Target, a putative DsbA family dithiol-disulfide isomerase from Thermomonosporaceae: MEVEFTHDIACVWSALAYIRFRRAAEEHRAGGGELEVDFRPYETEPSSTETPSGRGQLQPAPAARIEQIARAAAADGLVVNLDRIVPAHTGEAHRLIALAAAQGNAEDMTARLYRAYFSDGLDIGDVNVLRGLASAIGVRWDGERPRAEPARPRSRVRPASAGLPFPGRDRPRRSRVARHAAK

Starting design, a 64-residue minibinder: PDDDDKFLRIEPHFPGDGDDEPKIEVYVSDDDDEEDAVEFESTDNPEKALDALYEAIVEFLNSQ

The predicted pose of the binder on its target:
Amino acid sequence: MEVEFTHDIACVWSALAYIRFRRAAEEHRAGGGELEVDFRPYETEPSSTETPSGRGQLQPAPAARIEQIARAAAADGLVVNLDRIVPAHTGEAHRLIALAAAQGNAEDMTARLYRAYFSDGLDIGDVNVLRGLASAIGVRWDGERPRAEPARPRSRVRPASAGLPFPGRDRPRRSRVARHAAK
Amino acid sequence: PDDDDKFLRIEPHFPGDGDDEPKIEVYVSDDDDEEDAVEFESTDNPEKALDALYEAIVEFLNSQ
């Protein structure tokens, strides 16, 4: 069985979704089930031309909303230290996850990267920081930068529709949701 | 036997230019066509959205 997980380390929703996914995956595997995760990168702040702002993961929002998100994260065991977050481009972190996948460590590497960014105040755009995090998991590479090509999203639909202020999606998805409600 | 693979696609919503509230959208598909994906709406309550995500994942895994 395969699960595609499209995410960015700088996205708090990705981190929370991943925690819930890992809990379900652990239960599935404990029941004797098999599961493999195919991590697909998304970068809220592409590395090519801009200094990262950190705004992509927690857009300007009322303090009450930010506190609500932080409480949900803490309930799932992720302490979000907003004042300590070091804004970073995540391209190298995603390459590290792809390298970790080739060594069978992608899930633990991913969990560690979320904690490094949201809780520990580490600069996950710094290759020396990444090497230290990777070493603790048992992931290693030669040279200065991790070398691996992350898998791309299958259709690239999500980036094309995310920049529009209008509802650009008119897909009738509600009828498919209803088919899973019966138990 | 049918060789079509079922898979789960989890895509937290990534706001583009910052117009939209952050939300979680989950796509559960029986094939590679994303038109078959199931999407959960964003909610004012992050814990409820995450509970719904967890239940959708467990339901998918148990159906295999």

The site pairs an exposed strand, target Met1 to Thr6, with a helical surface carrying Trp13, Ala17, Arg20, Phe21 and Ala24. The target's Arg65, Gln68 and Ile69 lie alongside, and arginine-rich stretches run nearby. The starting binder hydrogen-bonds its first strand to the target's strand and lays its helix across the helical surface.

Every structure and binding outcome here comes from computation, with no experimental measurement. Each candidate adds substitutions to the current lead, initially the starting design, and is compared with it.

## Candidate 1: Leucine to phenylalanine

What happens with E25I, N45D, E47Q and L53F? Binder Leu53 rests on target Ala17, and Glu47 on target Ala72. Binder Asn45 grazes the target, and Glu25 has no steady contact.

Prediction: Affinity is much higher, and this becomes the current lead. In a shifted pose, binder Phe53 reaches target Arg20 and Phe21 as well as Ala17. The ring plausibly fills space that leucine leaves empty. The other three substitutions add no contacts, though their share cannot be separated.

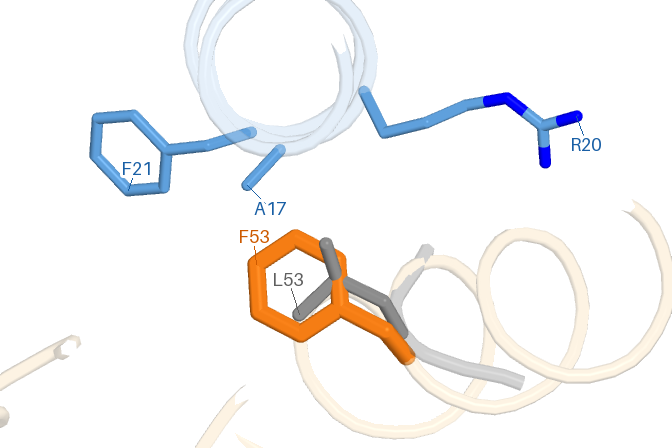
L53F beside target Ala17, Arg20 and Phe21, with the old side chain gray, the new one orange and target residues blue. The close-ups each come from a single predicted structure, whose polar contacts are dashed; the text follows the consensus of the predictions, so the two can differ.

## Candidate 2: Two prolines

How do D36K, A37P, E59F and F60P fare? Binder Phe60 sits against target Met1 and Ala37 brushes target Ala178, while the other two make no lasting contact.

Prediction: Affinity is much lower, and no reliable pose emerges. Proline lacks a backbone NH, so placing one in a strand and another in the helix may disrupt the binder's fold.

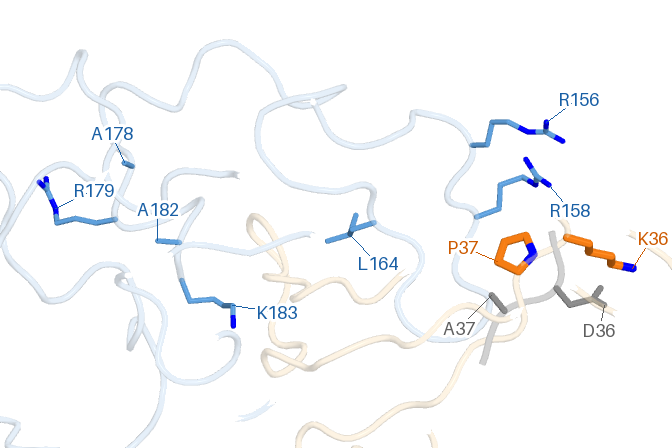
A37P and D36K with target residues including Arg156, Arg158 and Ala178.

## Candidate 3: Bulkier helix residues

What do R9Y, A49M and F53W do? Binder Arg9 touches target Glu4 and Arg154, Ala49 meets target Trp13, and Phe53 covers target Ala17, Arg20 and Phe21.

Prediction: The result is much lower affinity. All three keep their partners, but the pose moves and binder Glu21 loses its salt bridge to target Arg65. The larger helix residues may crowd a surface that already fits.

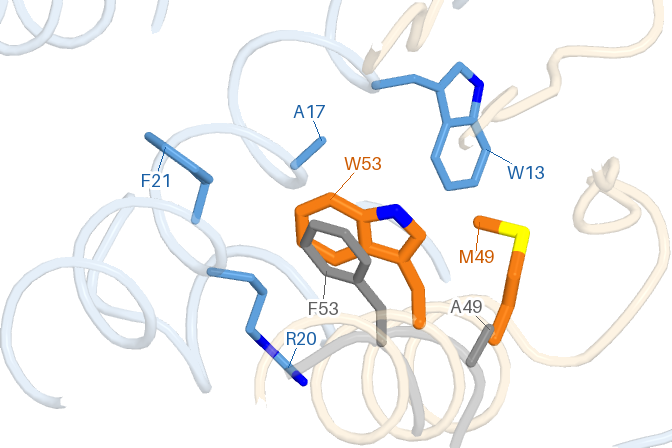
F53W and A49M near target Trp13, Ala17, Arg20 and Phe21.

## Candidate 4: A branched residue near the helix end

What about R9Y with G16K and L61I? Binder Arg9 lies against target Glu4 and Arg154, Gly16 has no steady partner, and Leu61 contacts target Met1, Ala24, His28 and Leu35.

Prediction: Affinity comes out lower. Binder Ile61 keeps all those neighbors, while Tyr9 trades target Arg154 for Arg156. Both R9Y candidates lose ground, perhaps because a positive charge suits target Glu4.

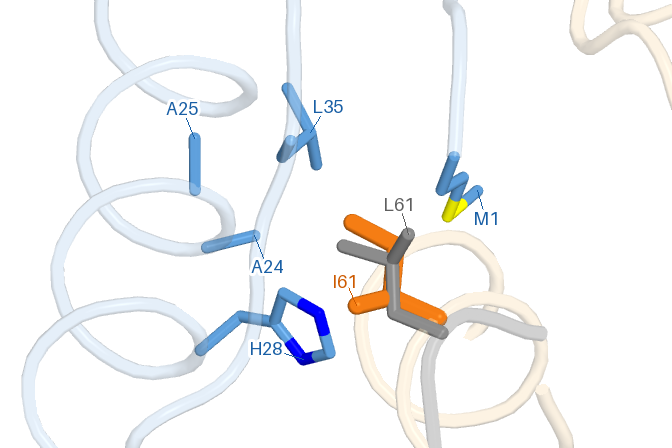
L61I among target Met1, Ala24, Ala25, His28 and Leu35.

## Candidate 5: Around the rim

Do D3N, V38T, Q47R and A52D matter? Binder Gln47 leans on target Ala72, Val38 and Ala52 only skim the target, and Asp3 has no steady contact.

Prediction: Affinity is essentially unchanged, so the current lead stays. Binder Arg47 just brushes target Arg20 and Ala72, and the others hold no steady contact. These positions seem fairly tolerant.

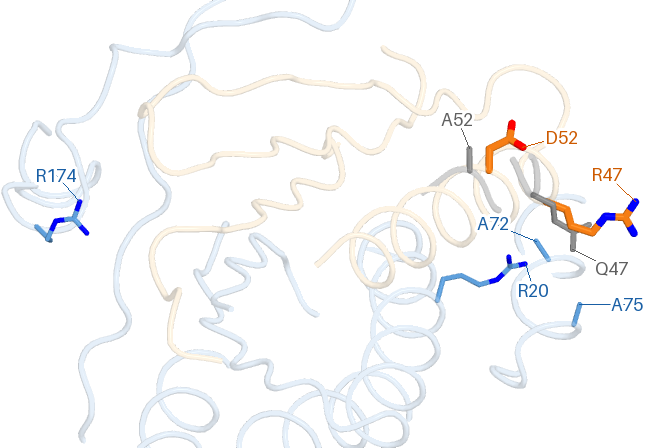
Q47R and A52D near target Arg20, Ala72, Ala75 and Arg174.

## Candidate 6: Three acids replaced

What follows from E21Y, E39P and D51V? Binder Glu21 and Asp51 form salt bridges with target Arg65 and Arg20, respectively. Binder Glu39 lightly touches target Phe166 and several other residues.

Prediction: Affinity ends up much lower. Both salt bridges vanish, leaving glancing contacts. Neutral side chains cannot balance those arginines, and proline may also disturb the binder's third strand.

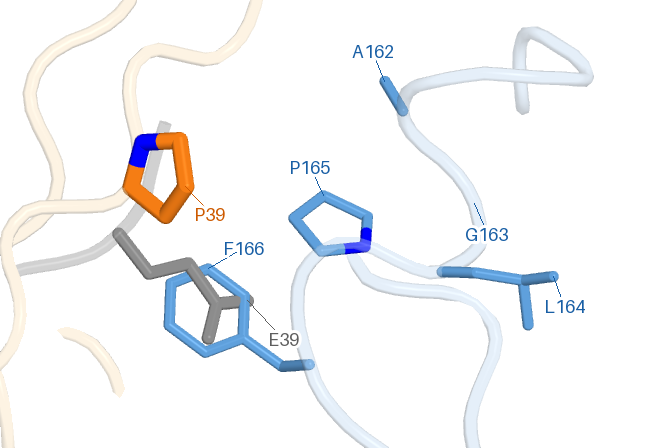
E39P beside target Ala162 through Phe166.

## Candidate 7: Three added charges

How does the binder take F7K, G16K and A37E? Its Phe7 lies against target Glu2 and Arg154, Gly16 has no steady partner, and Ala37 grazes target Ala178.

Prediction: Affinity is higher, making this the current lead. The pose shifts, and binder Glu37 gains a salt bridge to target Arg156 and a backbone hydrogen bond with target Arg174. Binder Arg9 also bonds to the backbone of target Arg154. Since the lysines make little contact, an acid among arginines is the likeliest explanation, though it is not tested alone.

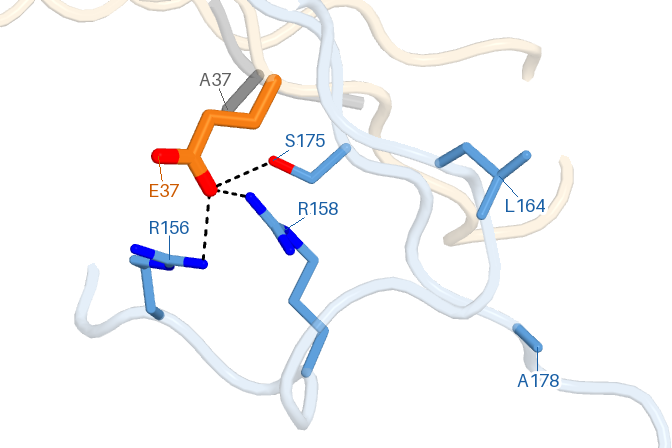
A37E with target Arg156, Arg158, Leu164, Ser175 and Ala178.

## Candidate 8: Strand and loop together

What comes of I10V, D20W, F40T and P46L? Binder Ile10 nestles against target Val3, Phe5 and Phe21, and Pro46 against target Trp13, Gln68 and Ile69. Binder Asp20 has a backbone hydrogen bond to target Arg65, while Phe40 has no steady contact.

Prediction: Affinity is much lower. Binder Trp20 gains neighbors, but Val10 loses target Val3, Leu46 loses target Trp13, and Leu8 gives up a backbone bond to target Glu2. The added loop contacts apparently cannot offset a looser central fit.

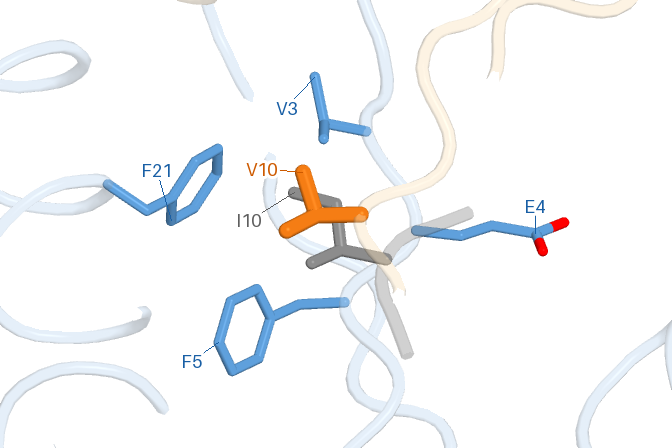
I10V beside target Val3, Glu4, Phe5 and Phe21.

## Candidate 9: An amide and a charge reversal

Where do E34F, E37Q, D51K and F60I lead? Binder Glu37 pairs with target Arg156, Asp51 with target Arg20, and Phe60 touches target Met1. Binder Glu34 has no steady partner.

Prediction: They give lower affinity. Both salt bridges disappear, and binder Ile60 only grazes target Met1. Glutamine has glutamate's shape without its charge, and lysine sets a positive charge near target Arg20, so electrostatics probably contributes.

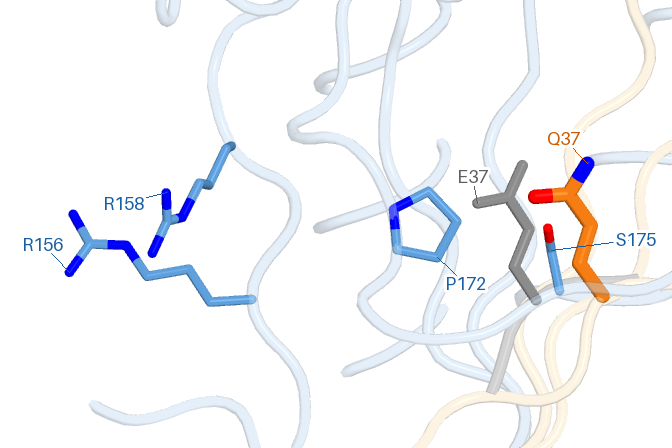
E37Q near target Arg156, Arg158, Pro172 and Ser175.

## Candidate 10: Polar groups at the center

How do P12E, L50Q and F53M perform? Binder Pro12 sits on target Trp13, Ser14 and Ala17, Leu50 on target Trp13, Leu16 and Arg20, and Phe53 on target Ala17, Arg20 and Phe21.

Prediction: Affinity is far lower. Binder Glu12 hydrogen-bonds to target Ser14, but both it and Gln50 leave target Trp13, and Met53 loses target Phe21. The polar bonds seem a poor trade for hydrophobic packing.

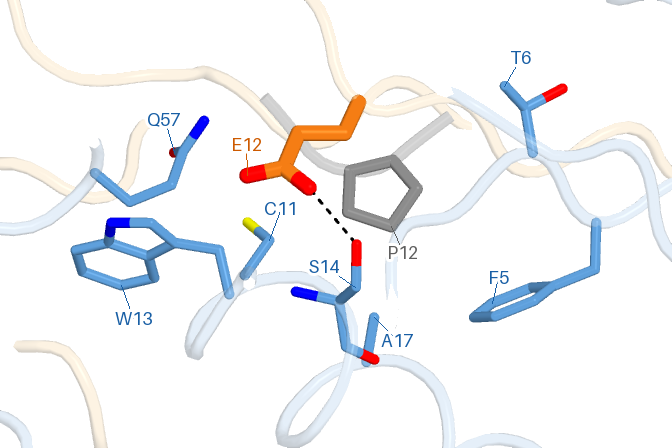
P12E with target residues including Cys11, Trp13, Ser14 and Ala17.

## Candidate 11: A ring at position 50

What is the effect of K16R, E21D, F40M and L50F? Binder Leu50 contacts target Trp13, Leu16 and Arg20, and Glu21 pairs with target Arg65. Binder Lys16 and Phe40 have no steady partners.

Prediction: Much lower affinity results. Binder Phe50 adds target Ala17 and Asp21 keeps the salt bridge, so local contacts do not explain it. The pose moves, however, and binder Arg9 loses its salt bridge to target Glu4.

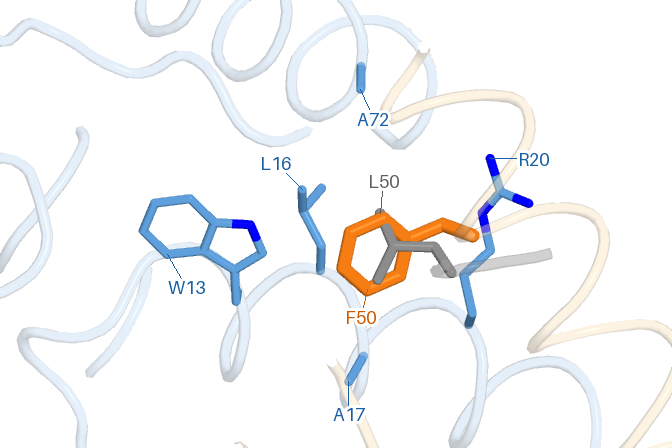
L50F among target Trp13, Leu16, Ala17, Arg20 and Ala72.

## Candidate 12: Longer acids and a glutamine

What changes with D33E, L50Q and D51E? Binder Leu50 and Asp51 both engage target Arg20, with Leu50 also on target Trp13 and Leu16. Binder Asp33 has no steady contact.

Prediction: Affinity is lower. Binder Gln50 retains only target Leu16, and Glu51 forms no salt bridge despite its charge. Side-chain length may matter here, although the altered neighbor could also be responsible.

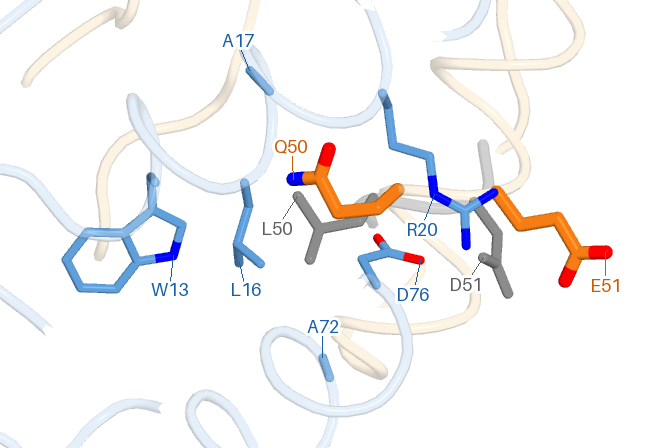
L50Q and D51E near target residues including Trp13, Leu16 and Arg20.

## Candidate 13: Along the strands

What do E11I, E35R and F40M bring? Binder Glu11 skims target Thr6 and Arg154, Glu35 skims target Arg154 and Arg158, and Phe40 has no steady contact.

Prediction: They bring much lower affinity. Binder Ile11 settles on target Thr6, Arg35 finds no partner, and the pose moves. Removing acids near target arginines may be costly. Every candidate replacing binder Phe40 also does badly, so it may support the fold.

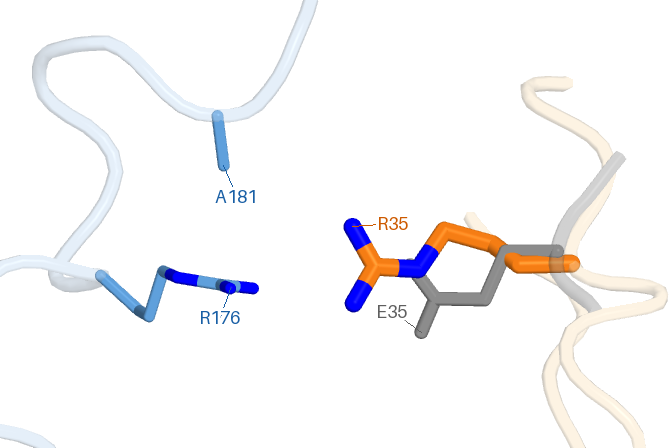
E35R with target Arg176 and Ala181, the old binder laid onto the new pose.

## Candidate 14: A hydroxyl on the ring

How about D33S, D44S, F53Y and F60W? Binder Phe53 covers target Ala17, Arg20 and Phe21, and Phe60 meets target Met1. Binder Asp44 has a backbone hydrogen bond to target Gln68, while Asp33 has no steady partner.

Prediction: Affinity is much lower. Binder Ser44 and Trp60 preserve their contacts. Binder Tyr53 hydrogen-bonds to the backbone of target Ala17 but loses target Phe21, suggesting that the hydroxyl pulls the ring out of position.

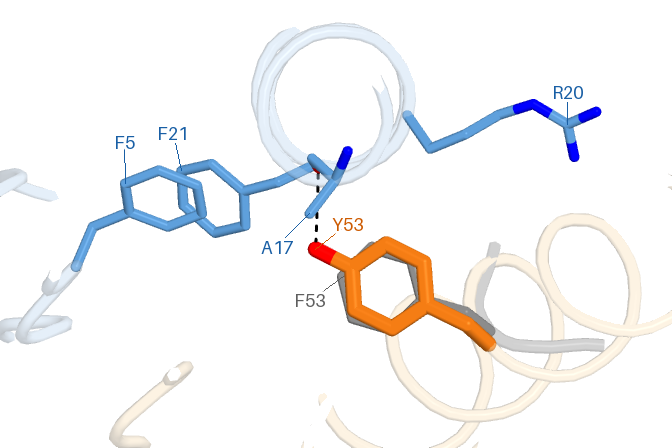
F53Y beside target Phe5, Ala17, Arg20 and Phe21.

## Candidate 15: Arginines and a methionine

What happens with E21R, Y27A, F53M and Q64R? Binder Glu21 pairs with target Arg65, Tyr27 rests on target Arg156, Phe53 on target Ala17, Arg20 and Phe21, and Gln64 on target Met1.

Prediction: Affinity is much lower. Binder Arg21 and Ala27 lose their partners, and Met53 again misses target Phe21. Charge repulsion and reduced packing could both contribute.

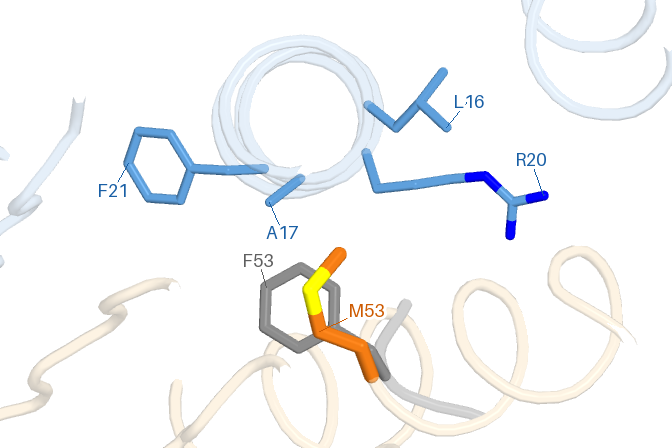
F53M near target Leu16, Ala17, Arg20 and Phe21.

## What the predictions favor

Candidate 7 is the best overall, carrying E25I, N45D, E47Q, L53F, F7K, G16K and A37E. Its modelled interface is confident, and its predicted affinity is much higher than the starting design's.

Final sequence: PDDDDKKLRIEPHFPKDGDDEPKIIVYVSDDDDEEDEVEFESTDDPQKALDAFYEAIVEFLNSQ

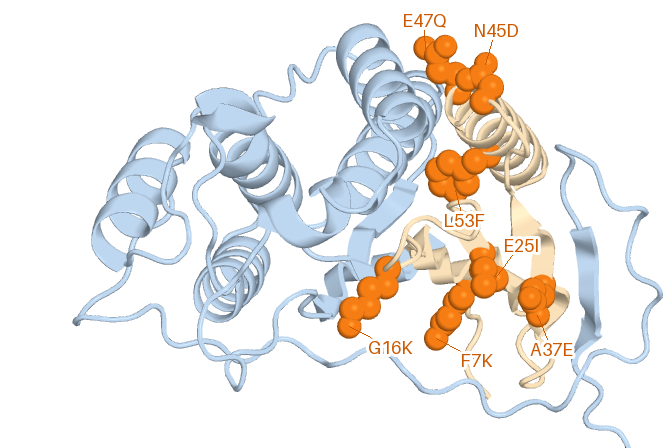
The final complex, with the target pale blue, the binder pale orange and side chains that differ from the start as orange spheres.

Because substitutions come in groups, preferences at single positions remain inferences. The predictions favor a binder strand whose Leu8 and Ile10 pair with the target's backbone at Glu2, Glu4 and Thr6, with Arg9 beside target Glu4.

They also favor closely fitted nonpolar side chains. Binder Pro12, Pro46, Ala49 and Leu50 surround target Trp13, while Tyr54, Ile57 and Leu61 cover target Ala24. At binder position 53, phenylalanine spans target Ala17, Arg20 and Phe21, and designs with leucine, methionine, tyrosine or tryptophan there all do less well.

Around this center, the predictions favor acids facing arginines: binder Glu21 with target Arg65, Glu37 with target Arg156, and Asp51 with target Arg20. They argue against neutralizing or reversing those charges, adding polar groups or extra bulk to the packed center, and introducing prolines into the binder's third strand or late in its helix.